Researcher: The target is a DUF1064 domain-containing protein from Aquimarina, possibly a single domain of it: MREDFALHYADRRAKERGYDAYRIVYREFVIPAMGSLKFQAYNELWLVTHIDWGLMVKSDYGRYDHWYTKEIRENAHEHGDRIEIVNTRKYQRKIRFLQVILKTNTDDGSKT

The starting nanobody, numbered sequentially along its chain, is: QVQLVESGGGLVQTGGSLRLSCAASGRTSRIKRMGWFRQAPGKEREFVSSISWISSGPFYANSVKGRFTISRDNAKNTVYLQMNSLKAEDTAVYYCAAQLRIDVFVNEAGDYDYWGQGTQVTVSS

Predicted complex (target, then binder):
């Protein structure tokens, strides 16, 4: 993913969600055959930037899989809060995310 | 190797306005964000505002929202801070800073790679 896109995405989404700051991290996971990975991502946005065939991503933001939900909308790739990645294949599979870690200003927490 | 030079500081009365400028020179092609920080006597340096070099998403400290506006002119490698409705509590040395990485926070001083010398802003009643 290009840095230009990552900056535009993070600037826009952090502001839309009412946060005051962010940092960007690129993430890659290898999911074992028939395995899964669960984690919590509160105050973060996880945008799928690459997904191998046969992976499914579920989160409190919704569900995304490579084959489906063919009416895929532009924002179907954004996830957060509780995230689970499931590999339905008998081979290891890769997924990449743009992780946006969000925070508010320290001065902001009690004054506004 | 980035050099930052602030200008526009000075003495102004409460309620007045002042515009700071920060010109970047040297190897500026890698700049991702520019920010303004300030430090008042006896206080730690604090975040004021930041702006991305390629997007339009400025960020502000709560104490300056609605009064200060950050802007940029990429052709001149310059960032501006328009300060309106100035208060005595805005008195500080204002520093311009540049951030060359995106995997850091936009509002953390320790995450900025290059700094200017500072320009004094004094707000008197």
């Amino acid at each position: 993913m290009r840095e230009d896109f990552a900056l535009h995405y993070a600037d826009r989404r952090a502001k839309e969600r009412g946060y005051d700051a962010y940092r960007i991290v690129y993430r890659e996971f290898v999911i074992p055959a028939m395995g899964s990975l669960k984690f919590q991502a509160y105050n973060e946005l996880w945008l799928v930037t690459h997904i191998d065939w046969g992976l499914m991503v579920k989160s409190d933001y919704g569900r995304y899989d490579h084959w489906y939900t063919k009416e895929i909308r532009e924002n179907a790739h954004e996830h957060g809060d509780r995230i689970e990645i499931v590999n339905t294949r008998k081979y290891q599979r890769k997924i990449r995310f743009l992780q946006v870690i969000l925070k508010t200003n320290t001065d902001d927490g009690s004054k506004t | 190797q980035v050099q930052l030079v602030e200008s526009g500081g000075g003495l102004v009365q409460t309620g007045g306005s002042l515009r700071l400028s920060c010109a970047a020179s040297g190897r500026t092609s890698r700049i991702k964000r520019m920010g303004w920080f300030r430090q008042a006597p006896g206080k730690e340096r604090e975040f004021v505002s930041s702006i991305s070099w390629i997007s339009s998403g400025p960020f502000y400290a709560n104490s300056v929202k609605g009064r200060f506006t950050i802007s940029r002119d990429n052709a001149k490698n310059t960032v501006y801070l328009q300060m309106n409705s100035l208060k005595a509590e805005d008195t500080a040395v204002y520093y311009c800073a540049a951030q060359l990485r995106i995997d850091v926070f936009v509002n953390e001083a320790g995450d900025y790679d290059y700094w200017g010398q500072g320009t004094q802003v004094t707000v008197s009643s």

Modeller: All structures and shifts in binding here are computational predictions, not measurements.

Researcher: What does K32D+S55A do, in the nanobody's CDR1 and CDR2?

Modeller: It ranks lower than the starting design, which remains the reference, our best so far. The variant reverses a charge and removes a hydroxyl, but neither design has a reliable placement on the target, so contacts cannot explain the difference.

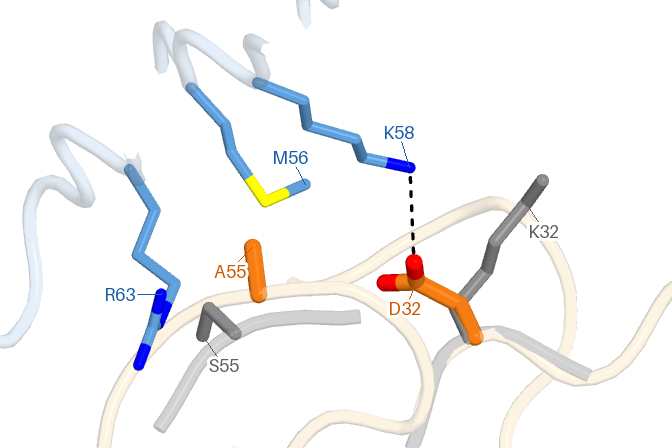
K32D+S55A near target M56, K58 and R63, with the old binder laid onto the new pose; old side chains are gray, new ones orange and target residues blue. The close-ups each come from a single predicted structure, whose polar contacts are dashed; the text follows the consensus of the predictions, so the two can differ.

Researcher: What about I54V+V106I, in CDR2 and CDR3?

Modeller: Computed binding goes up sharply, making this the reference. A well-defined pose appears. Binder V54 rests against target D4 and L7, with a backbone hydrogen bond to H8 in that helical stretch. Binder I106 lies along a target strand at A21 and Y22, bonding backbone to backbone with Y22. This variant alone cannot tell us which change matters.

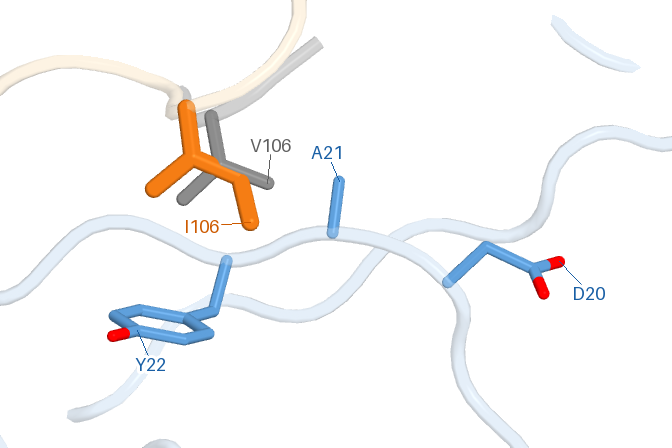
V106I beside target D20, A21 and Y22.

Researcher: And I102G+D103E, both in CDR3?

Modeller: That ranks far lower, and the pose becomes uncertain. Binder I102 sits against target E3, L7, I24 and Y26 and shares a backbone hydrogen bond with I24, while binder D103 only grazes R23 and I24. Glycine removes a hydrophobic side chain spanning helix and strand and loosens the loop, a plausible cause, though the changes are not separated.

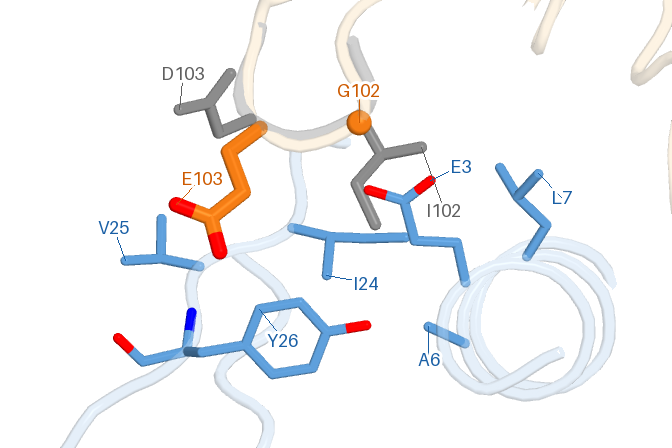
I102G+D103E laid onto the earlier pose, near target E3, L7, I24 and Y26.

Researcher: How does R33K+S55L fare?

Modeller: Computed binding drops steeply, leaving no dependable pose. In the reference, binder R33 forms a salt bridge with target D11 and a hydrogen bond to Y22. Binder S55 touches H8 and also hydrogen-bonds to D11. Lysine keeps the charge but lacks arginine's broad bonding group, and leucine has no hydroxyl, so either could disturb the network around D11.

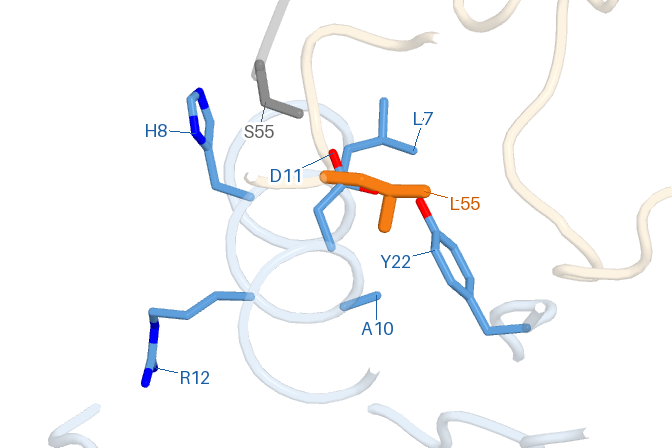
S55L laid onto the earlier pose, near target H8, D11 and Y22.

Researcher: What happens with S55W+N107I?

Modeller: It ranks much lower, with no trustworthy placement. Tryptophan puts a large ring where the binder's serine fits against target H8 and bonds to D11. In CDR3, isoleucine replaces a polar residue touching target A21. Crowding at the helix is possible, but the blame cannot be divided.

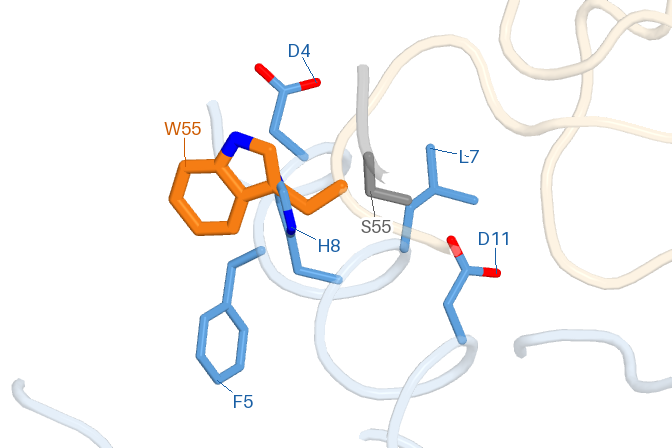
S55W laid onto the earlier pose, near target D4, L7, H8 and D11.

Researcher: And G57I+D103E?

Modeller: Computed binding goes up, and both changes enter the reference. Binder G57 only brushes target D11 and K15, whereas isoleucine settles against D11, R12 and K15, probably using the nonpolar parts of those side chains. The longer binder E103 reaches target Y26, touching it and hydrogen-bonding to its backbone.

Elsewhere, binder K32 gains a salt bridge with target D4, and binder V54 and S55 gain contact with H8 and D11, respectively. Binder I102 loses its backbone bond to I24, F59 leaves K15, and F105 leaves target I101. Neither change can take sole credit, but E103 is evidently tolerated here, which points toward I102G in the earlier pairing.

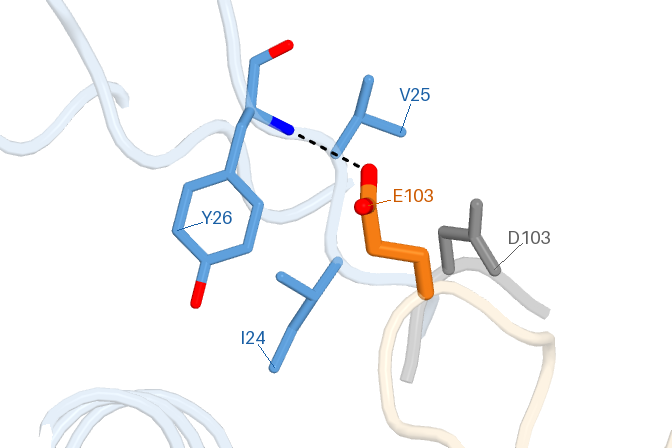
D103E beside target I24, V25 and Y26.

Researcher: What does S55H do alone?

Modeller: It sends computed binding far down, and the pose is no longer reliable. Binder S55 nestles against target H8 and D11 and hydrogen-bonds to D11. Histidine can form such bonds too, so polarity alone seems insufficient. Alanine, leucine and tryptophan also appear in lower-ranked variants, albeit with other changes, consistent with a need for both small size and a hydroxyl.

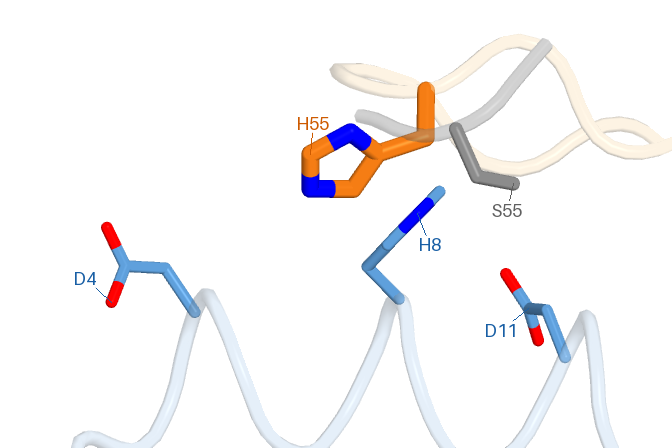
S55H near target D4, H8 and D11.

Researcher: What about P58L, in CDR2?

Modeller: The variant ranks lower. Leucine keeps proline's backbone hydrogen bond to target K15, and binder E108 even gains a salt bridge with target K103. The contacts do not explain the decline; perhaps proline's rigidity helps shape the loop.

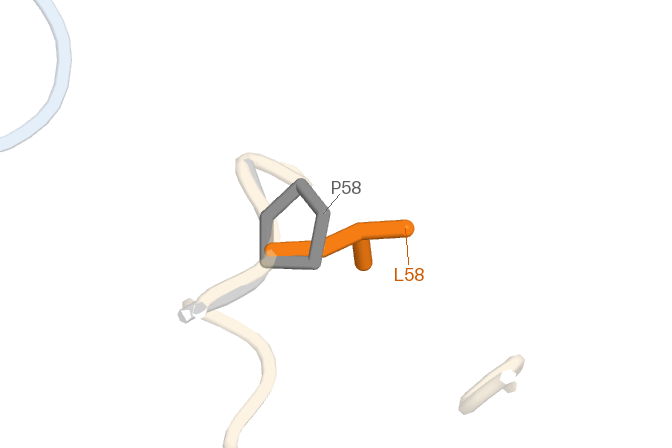
P58L, with no target residue close enough to be drawn.

Researcher: And P58V+V104S?

Modeller: Computed binding falls a long way, and the placement is unresolved. Binder P58 bonds to target K15 through its backbone, while V104 in CDR3 only skims Y22, R23 and I24. Replacing both a rigid proline and a branched valine may unsettle the loops, though either change could dominate.

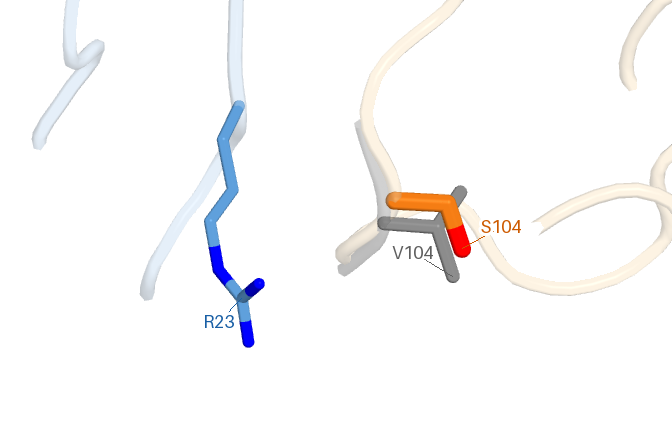
V104S near target R23.

Researcher: What if I106V restores the original valine?

Modeller: Computed binding is essentially unchanged, and the reference keeps isoleucine. Either binder residue lies against target A21 and Y22 and makes the backbone bond with Y22. The extra carbon seems dispensable, suggesting that I54V drove the earlier gain, although the surrounding design has since changed.

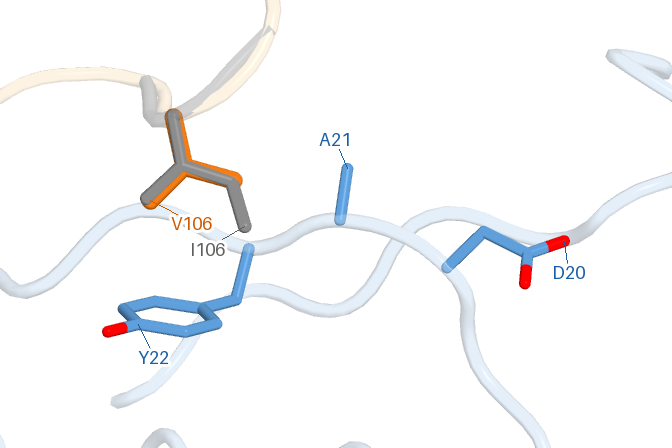
I106V beside target D20, A21 and Y22.

Researcher: How does S52R come out, in CDR2?

Modeller: It ranks far below the reference and has no convincing pose. Binder S52 hydrogen-bonds to target D11. Arginine might seem a natural partner for that aspartate, but binder R33 already pairs with it and S55 is close by. There is probably no room for another long, positive side chain.

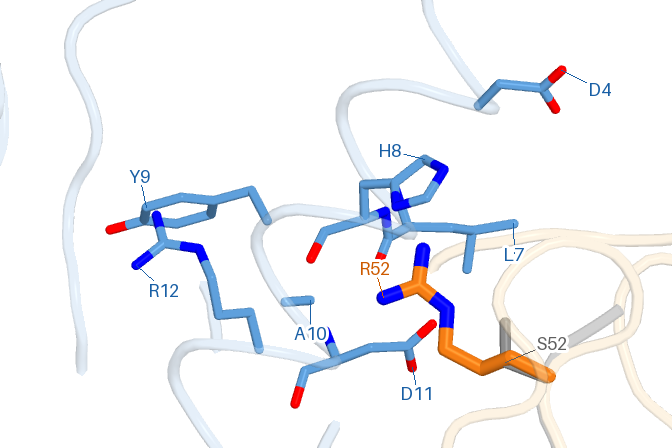
S52R laid onto the earlier pose, near target L7, H8, D11 and R12.

Researcher: What about V104A alone?

Modeller: Computed binding goes down. Alanine makes the same glancing contacts as valine with target Y22, R23 and I24, so the contacts offer no explanation. Valine favors an extended backbone and may help hold CDR3 alongside the target strand.

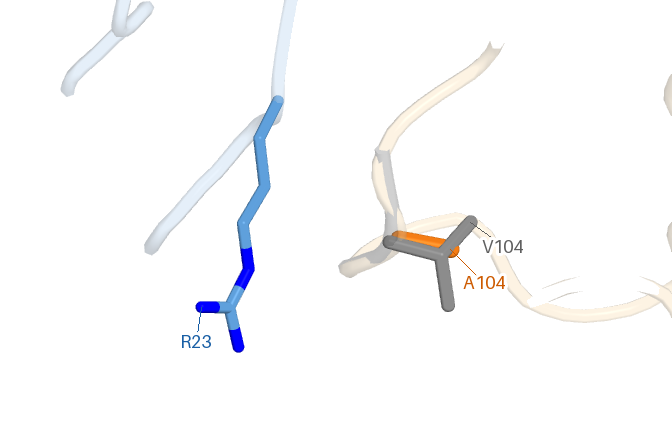
V104A near target R23.

Researcher: And V54I+I57F?

Modeller: That pair ranks much lower. Binder I54 still meets target D4 and L7 but loses valine's contact and backbone bond with H8. Binder F57 retains D11 and R12 but misses K15, and binder Y60 loses a backbone hydrogen bond to target N105. Both replacements are larger and may fit the helix less closely. That agrees with the apparent preference for valine at binder position 54, without isolating it.

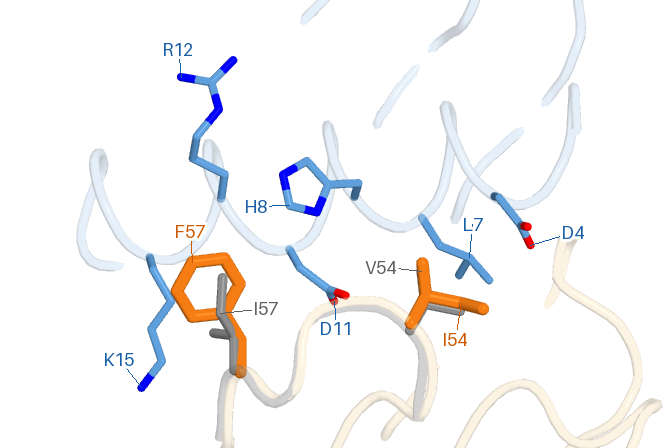
V54I+I57F beside target D4, L7, H8, D11, R12 and K15.

Researcher: What does V104N+N107R give?

Modeller: A large fall in computed binding. Binder N104 still grazes target Y22 and R23 but no longer I24, while R107 keeps asparagine's contact with A21 and hydrogen bond to target N105. Binder K32, F59 and F105 gain contact with E3, K15 and A21, respectively. However, binder V54 leaves H8, and I106 loses its backbone bond with Y22. Disrupted strand pairing may outweigh the additions, and either change could cause it.

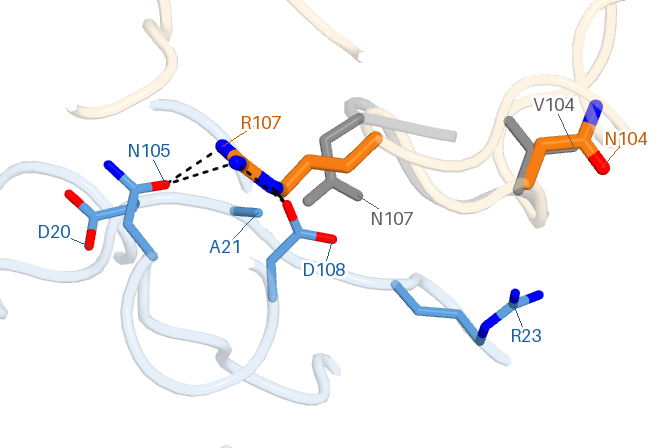
V104N+N107R near target D20, A21, R23 and N105.

Researcher: And V104D+E108D?

Modeller: It ranks far lower, and the model cannot place it with confidence. Binder V104 lies lightly against target Y22, R23 and I24, and binder E108 just reaches target K103. Despite those nearby positive charges, the aspartates bring no predicted benefit. Shortening residue 108 may contribute, but every variant replacing V104 ranks lower, consistent with valine supporting the loop.

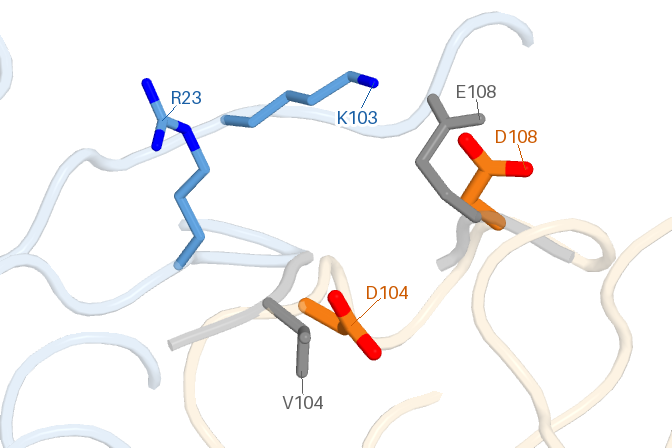
V104D+E108D near target R23 and K103.

Researcher: What about F105W, in CDR3?

Modeller: Computed binding goes up, and this becomes the reference. Binder F105 rests on target Y22, R23 and K103; tryptophan keeps those contacts and extends to I101. Binder E108 gains a salt bridge with target K103, while binder Y60 loses its backbone bond to target N105. The broader ring probably covers this patch better. The salt bridge alone is a weaker explanation, since it also appears with P58L.

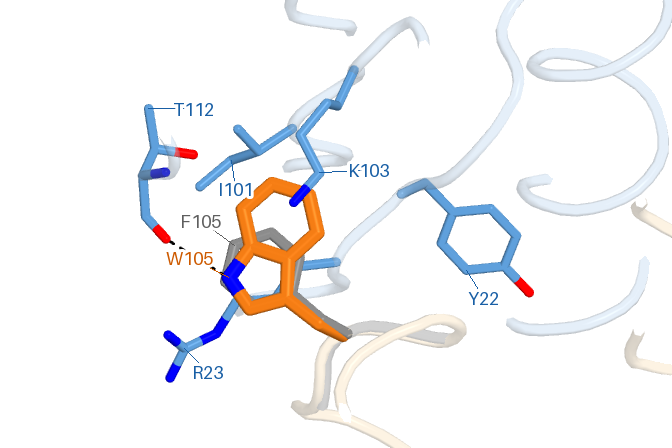
F105W beside target Y22, R23, I101 and K103.

Researcher: Which design is best overall, and what does this target want?

Modeller: The best carries I54V+G57I+D103E+F105W+V106I and ranks far above the start, with a confidently predicted interface: QVQLVESGGGLVQTGGSLRLSCAASGRTSRIKRMGWFRQAPGKEREFVSSISWVSSIPFYANSVKGRFTISRDNAKNTVYLQMNSLKAEDTAVYYCAAQLRIEVWINEAGDYDYWGQGTQVTVSS

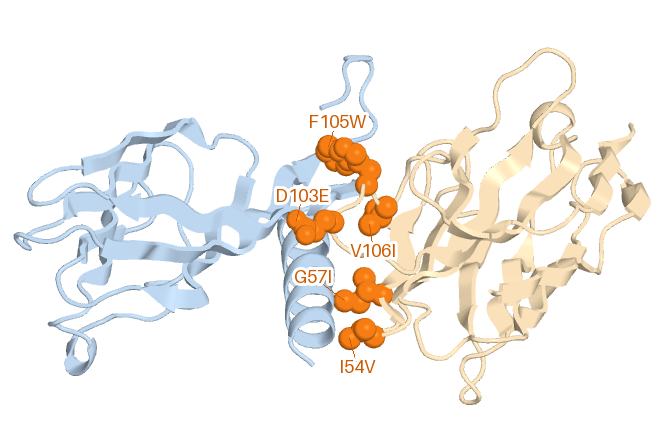
The final complex, with the target pale blue, the binder pale orange and side chains that differ from the start as orange spheres.

Along the target's helical face, the predictions favor binder R33 and the small hydroxyl side chains S52 and S55 around target D11. Compact, branched V54 and I57 cover the surface from D4 to K15, with binder P58 retained beside them. Binder K32 pairs with target E3 and D4, and framework K65 with D20, though neither is tested alone.

Along the strands, they favor hydrophobic binder I102 against target L7 and Y26, E103 reaching the Y26 backbone, and valine at 104 despite its light contact. Binder position 105 does best with a broad aromatic ring, and either isoleucine or valine at 106 supports backbone pairing with target Y22.

They disfavor bulky residues crowding target D11, replacing binder P58 or V104, and probably stripping the side chain from I102. Added size appears useful where it reaches more target surface while preserving the D11 network and the pairing with Y22.